Designing a minibinder against a bacterial HIRAN domain-containing protein

Target, a HIRAN domain-containing protein: MSHEIIPVSPELLALIGTEGINALGLPKREIFLLDIVVAGTSFCPIVQELYPTLLPDTVLRMVRQPPNEHDENAIAIYYEEHRIGYVPQELNLVISRLMDAGKEFYARVVQVKKIHEWVRISAKLFMIE

Starting binder: MSKEKREILAHYFEPIYYMAKKYFKNGNEEDARRFLKSMISDDEDIEEFIEVIKEDIEREANQ

Backbone model:
Amino acid sequence: MSHEIIPVSPELLALIGTEGINALGLPKREIFLLDIVVAGTSFCPIVQELYPTLLPDTVLRMVRQPPNEHDENAIAIYYEEHRIGYVPQELNLVISRLMDAGKEFYARVVQVKKIHEWVRISAKLFMIE
Amino acid sequence: MSKEKREILAHYFEPIYYMAKKYFKNGNEEDARRFLKSMISDDEDIEEFIEVIKEDIEREANQ
């Protein structure tokens, strides 16, 4: 039995066309950008206590920092209220400028591995459109 | 181990990852291994660094 194609009314097409698919209340899109290793975890002592709770897919906040003498484009990474490190300096120019322009970003944990006393946290960065 | 000693060791080990990674990215695996052996006494820690560094380089090359 073949499926009949049901035509969409001109009025519905006009409504969708003027407001787009988002007029239907659909959620915002997440755009994967790249994988990183969170920098500077060694300077965030709370990481030694927190790292067992950073399971895969744990959501991390990306927080644009005021310019400082070390990195004018600094982007801190937080788990809840705790800073756990930074986006690597060599990767943060474009992202920081997009954040300064109002784009929203977040990260998700990929893997946490403690090598001796260094906590290595790998993560995926996402932009919200 | 005290909190202070743990922090000192974390500060010691984190930069080693980046220095060794530079050697591997330049194709200097023998130099990278020599560097790691000069900084780290435990062979299991050395191999763990090599493993994660090679994984990270491969992933970055595919982005």

Every structure and outcome here is predicted, and none comes from measurement.

1. What happens with the binder changes E7Y, L9N and E51Y, when E7 rests on target P45, L9 on target H116 and E117, and E51 forms a salt bridge with target K113? The candidate ranks worse, so the start remains the parent sequence. Y7 keeps its contact and N9 adds hydrogen bonds, but Y51 only grazes its partner, and binder R6 loses its salt bridge to target E117. The lost charge pairs may outweigh the gains.

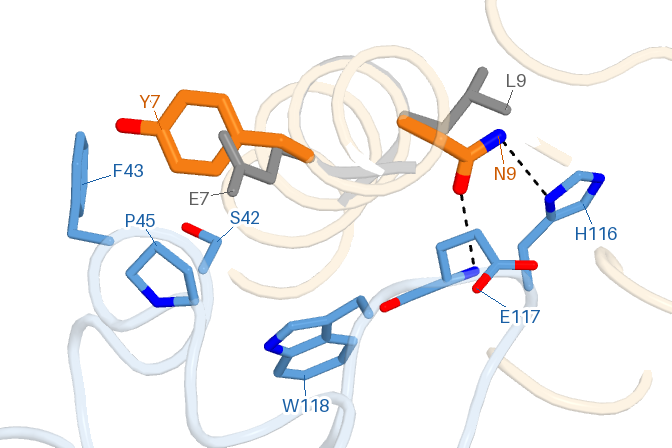
L9N and E7Y near target P45, H116 and E117, with the old binder overlaid on the new pose, old side chains gray, new ones orange and target residues blue. Each close-up shows one of several predicted models, with close polar atoms joined by dashes; the discussion ignores those that don't recur across predictions.

2. Binder E14 hydrogen-bonds to target G40 and S42, Y17 lies against target W118, and Y18 skims target V37 to A39. How do E14T, Y17S and Y18I fare? The modelled interface deteriorates sharply. No reliable placement emerges, perhaps because the shorter side chains cannot reach those partners.

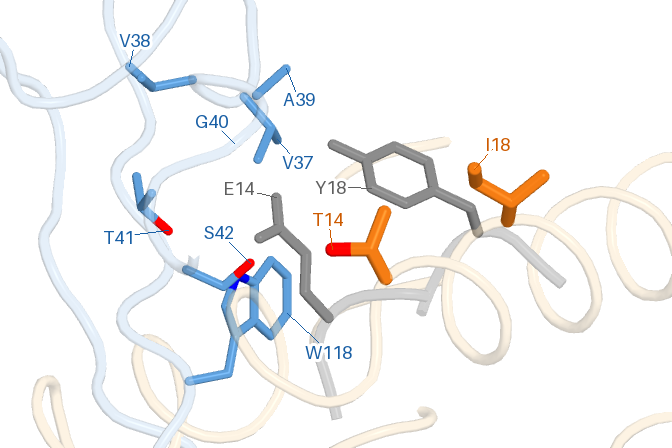
E14T and Y18I near target V37 to S42, overlaid on the parent's pose.

3. What about A10W and F13T, where A10 sits against target S42 and E117, and F13 against target H116? The pair is predicted to be strongly deleterious. The binder's position becomes uncertain; tryptophan may crowd a tight spot, while threonine gives up an aromatic contact.

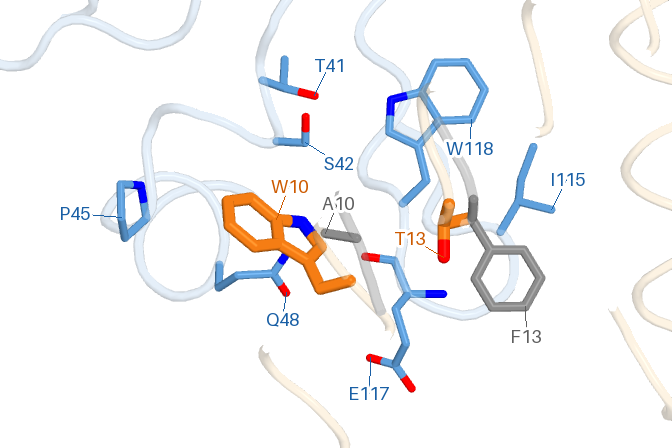
A10W and F13T with target S42, E117 and W118.

4. Binder E14 bonds to the target backbone at G40 and S42, and binder D56 pairs with target R120. What follows from E14L and D56G? This candidate ranks far worse and has no dependable pose. Leucine's side chain cannot accept hydrogen bonds, and glycine removes a charge and may loosen the third helix, so either could be responsible.

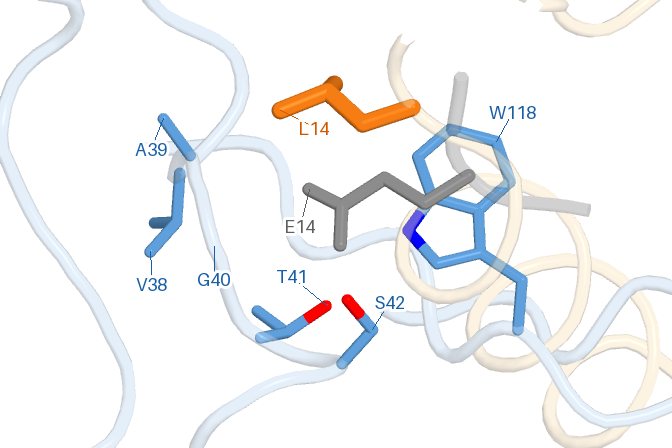
E14L near target G40 and S42, overlaid on the parent's pose.

5. How do F13N and Q63I perform, given that F13 touches target H116, while Q63 meets target L34 and hydrogen-bonds to the backbone of target D35? They are predicted to diminish binding greatly. The complex is left undefined, possibly through loss of the ring, the terminal hydrogen bond or both.

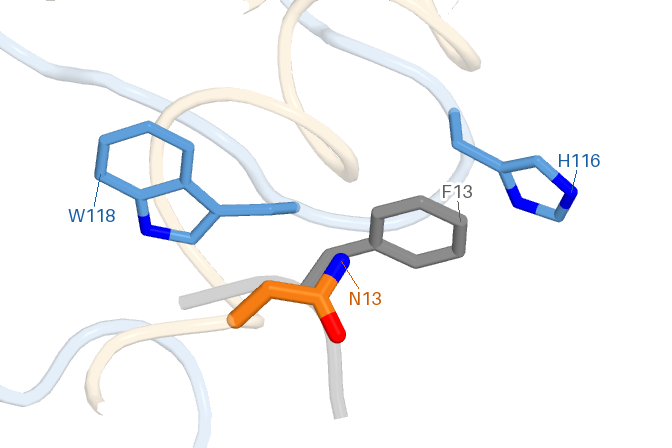
F13N near target H116 and W118, overlaid on the parent's pose.

6. What if A10T, beside target S42 and E117, accompanies F13T, beside target H116? The candidate ranks worse, again without a trustworthy placement. The drop is smaller than with A10W and the same F13T, suggesting that position 10 tolerates threonine better than bulky tryptophan.

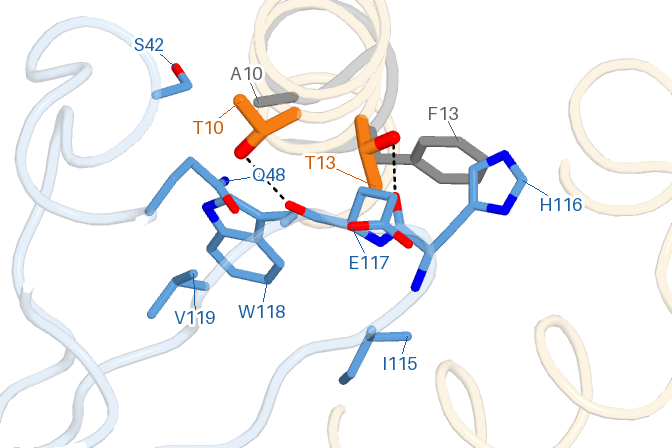
A10T and F13T with target S42, H116 and E117.

7. Binder H11 lies on target S42 and F43, hydrogen-bonding to the former's backbone, while binder E47 has no lasting contact. What do H11R and E47Q do? The modelled interface improves, and both enter the parent sequence. R11 keeps both neighbours without the hydrogen bond, and Q47 stays unengaged, so the contacts do not explain the gain.

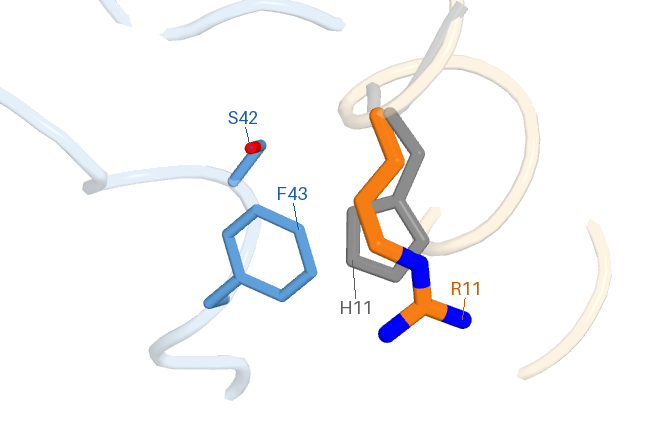
H11R with target S42 and F43.

8. With binder M1 touching target E117, and binder A10 touching target S42 and E117, what comes of M1H and A10Y? They are expected to hurt badly. H1 disengages, Y10 reaches additionally to target P45 and Q48, and binder D45 hydrogen-bonds to target H116. However, binder R6 loses its contact with target Q48 and its salt bridge to target E117, suggesting that tyrosine displaces it.

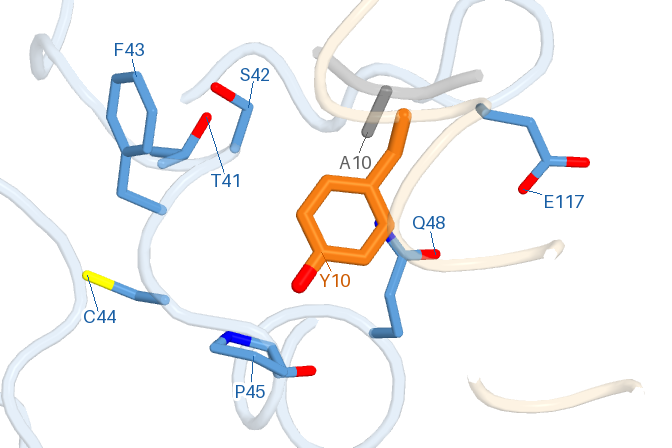
A10Y with target S42, P45, Q48 and E117.

9. Binder D45 leans on target H116, and binder D56 pairs with target R120. Where do D45N and D56Y leave the design? It ranks far worse, with its docking unresolved. Removing two negative charges, one of them from a salt bridge, is a plausible cause.

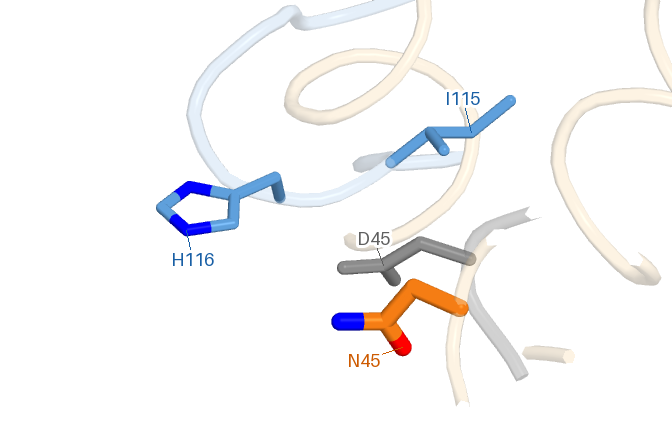
D45N near target I115 and H116, overlaid on the parent's pose.

10. What of R6I, F13S and Y17D, when R6 contacts target Q48 and E117, F13 target H116, and Y17 target W118? The trio is predicted to be highly deleterious. No clear arrangement appears, possibly because two aromatic contacts and a salt bridge vanish together.

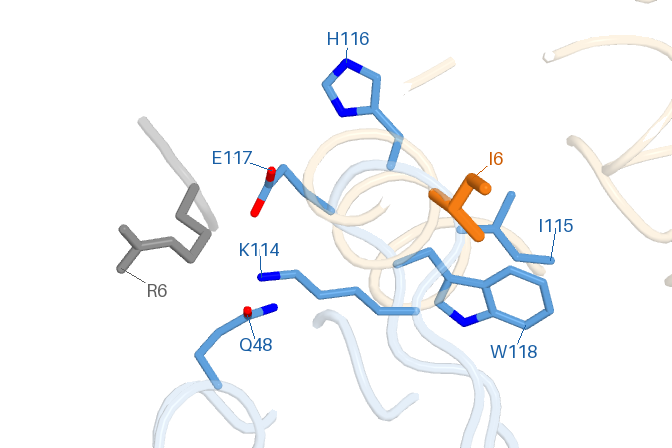
R6I near target Q48, K114 and E117, overlaid on the parent's pose.

11. Binder K3 forms a salt bridge with target E49, and binder Y18 brushes target V37 to A39. What is the effect of K3E and Y18Q? The modelled interface deteriorates severely, leaving the pose in doubt. E3 may repel its former partner, and glutamine may suit the nonpolar patch poorly.

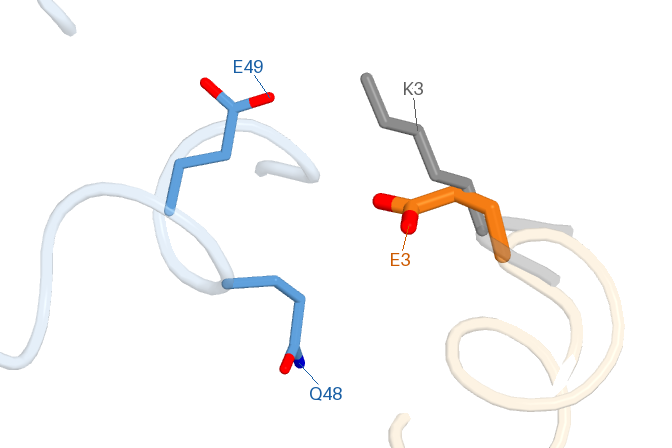
K3E with target Q48 and E49.

12. How does the design respond to A10R, next to target S42 and E117, plus Y17D, next to target W118? Predicted binding diminishes steeply, and the binder cannot be placed reliably. Arginine may be too large despite the nearby acid, and aspartate offers little surface to a tryptophan ring.

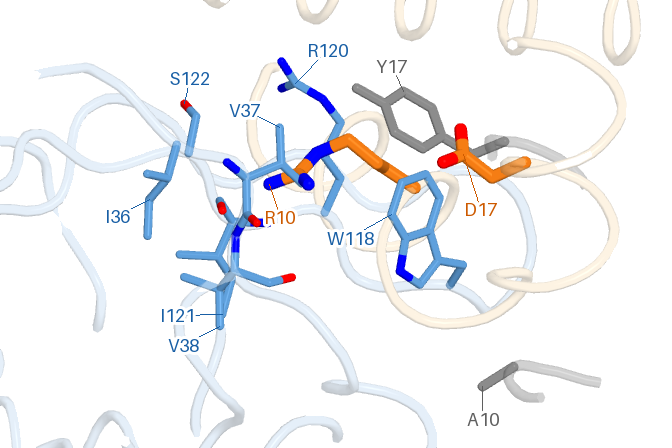
A10R and Y17D with target V37, W118 and R120, overlaid on the parent's pose.

13. Binder E7 touches target P45, and binder Y17 touches target W118. What results from E7A and Y17S? The candidate ranks far worse and finds no convincing orientation. The recurring loss of Y17 points to its ring, although that change never comes alone.

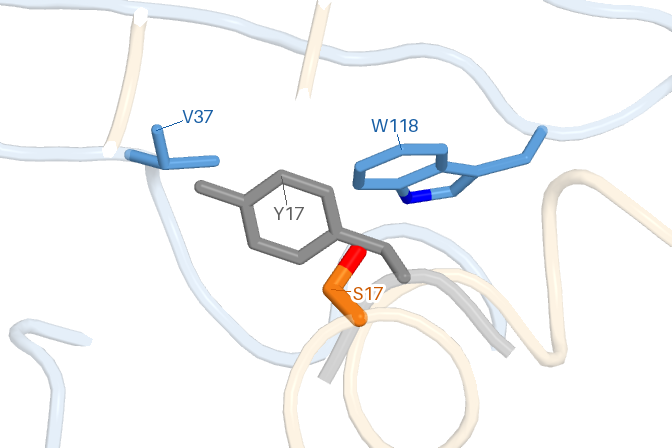
Y17S near target V37 and W118, overlaid on the parent's pose.

14. What do Y18W and F49L bring, where Y18 hardly reaches target V37 to A39 and F49 covers target I115 and W118? They are predicted to be beneficial and join the parent sequence. W18 settles onto target V37 and A39, L49 retains target I115, and binder E14 gains a hydrogen bond to target W118, while binder A10 leaves target E117. The larger ring may cover the nonpolar patch better, though L49 could also contribute.

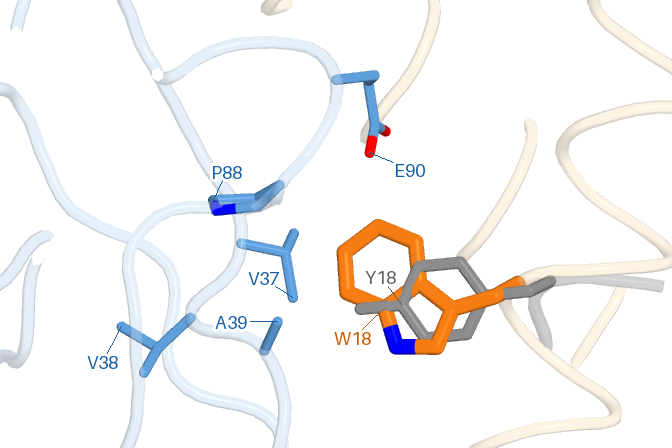
Y18W with target V37, V38 and A39.

15. Binder R6 touches target Q48 and pairs with target E117, near the like charge of target K114; binder L9 also touches that glutamate, and binder M39 has no stable contact. How do R6K, L9M and M39K compare? The candidate ranks better and becomes the parent sequence. K6 and M9 rest on target E117, but the salt bridge is gone, the like charge remains close and K39 has no steady partner. These contacts leave the gain unexplained.

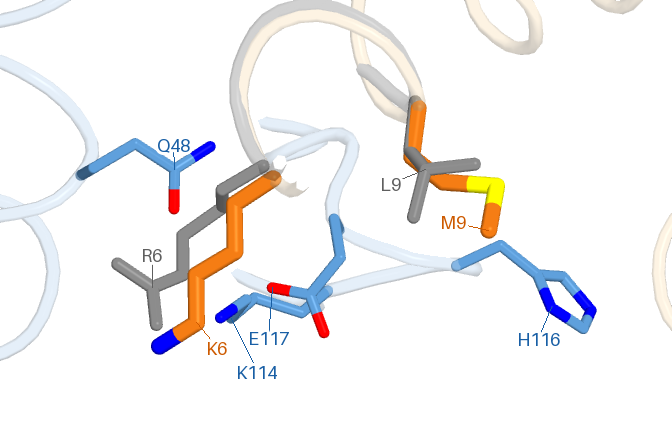
R6K and L9M with target Q48, K114 and E117.

16. Binder M9 lies on target E117, while binder D56 touches target V37 and pairs with target R120. What happens under M9S and D56N? They are expected to hurt considerably. Both new residues scarcely reach their partners, and the bonds from binder K3 to target E49 and binder E14 to target W118 disappear. Lost charge at 56 and lost reach at 9 are likely contributors.

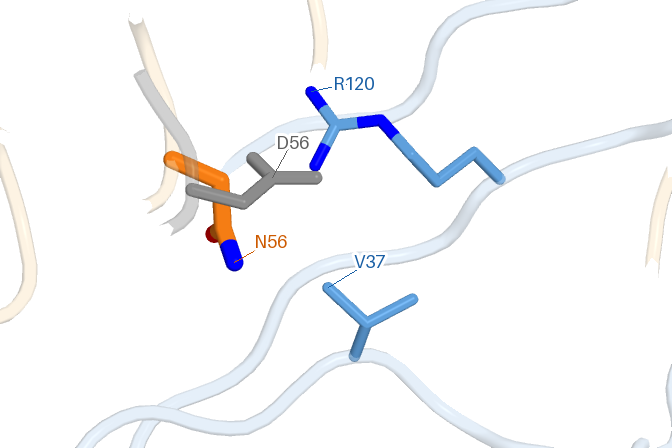
D56N with target V37 and R120.

17. What about F13Y and E48D, when F13 rests on target H116 and E48 merely grazes it? Together they are predicted to boost binding, and both are kept. Y13 preserves the contact, D48 meets target I115, binder L49 reaches target W118, and binder E51 pairs with target K113. These gains may outweigh the lost links from binder E14 to target W118 (a hydrogen bond) and binder D45 to target H116.

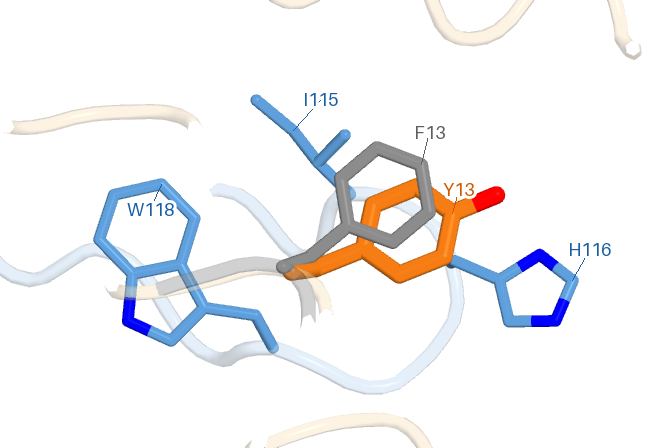
F13Y with target I115, H116 and W118.

18. Binder K3 now only brushes target E49, while binder Y17 lies across target V37 and W118. How do K3V and Y17V fare? The candidate ranks far worse and lacks a credible pose. Valine is probably too short to replace the ring, and it is also less suited to a helix.

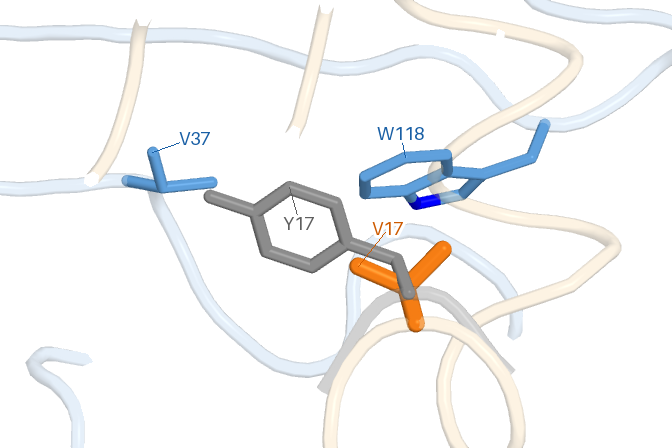
Y17V near target V37 and W118, overlaid on the parent's pose.

The best design is candidate 17, which ranks far better than the start and has a confidently predicted interface. It carries R6K, L9M, H11R, F13Y, Y18W, M39K, E47Q, E48D and F49L.

Final binder: MSKEKKEIMARYYEPIYWMAKKYFKNGNEEDARRFLKSKISDDEDIQDLIEVIKEDIEREANQ

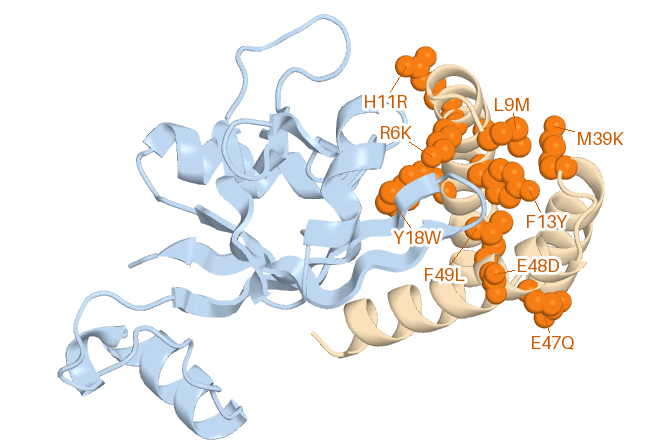
The final complex, with the target pale blue, the binder pale orange and side chains that differ from the start as orange spheres.

What, then, does this target want? Because changes always come in groups, each position's role is an inference. On the binder's first helix, the predictions favor a small alanine at 10, against target S42, and a glutamate at 14 to hydrogen-bond with the target backbone from G40 to S42. They favor aromatic rings around these: phenylalanine or tyrosine at 13 for target H116, tyrosine at 17 for target V37 and W118, and tryptophan at 18 for target V37 and A39. Arginine at 11 fits against target F43.

On the third helix, the favored design places nonpolar residues at 49 and 52 against target I115, with acids at 51 and 56 pairing with target K113 and R120. The predictions argue against bulk at binder position 10, nonaromatic residues at 13, 17 or 18, removal of the acid at 14, 51 or 56, and a negative charge at 3 facing target E49.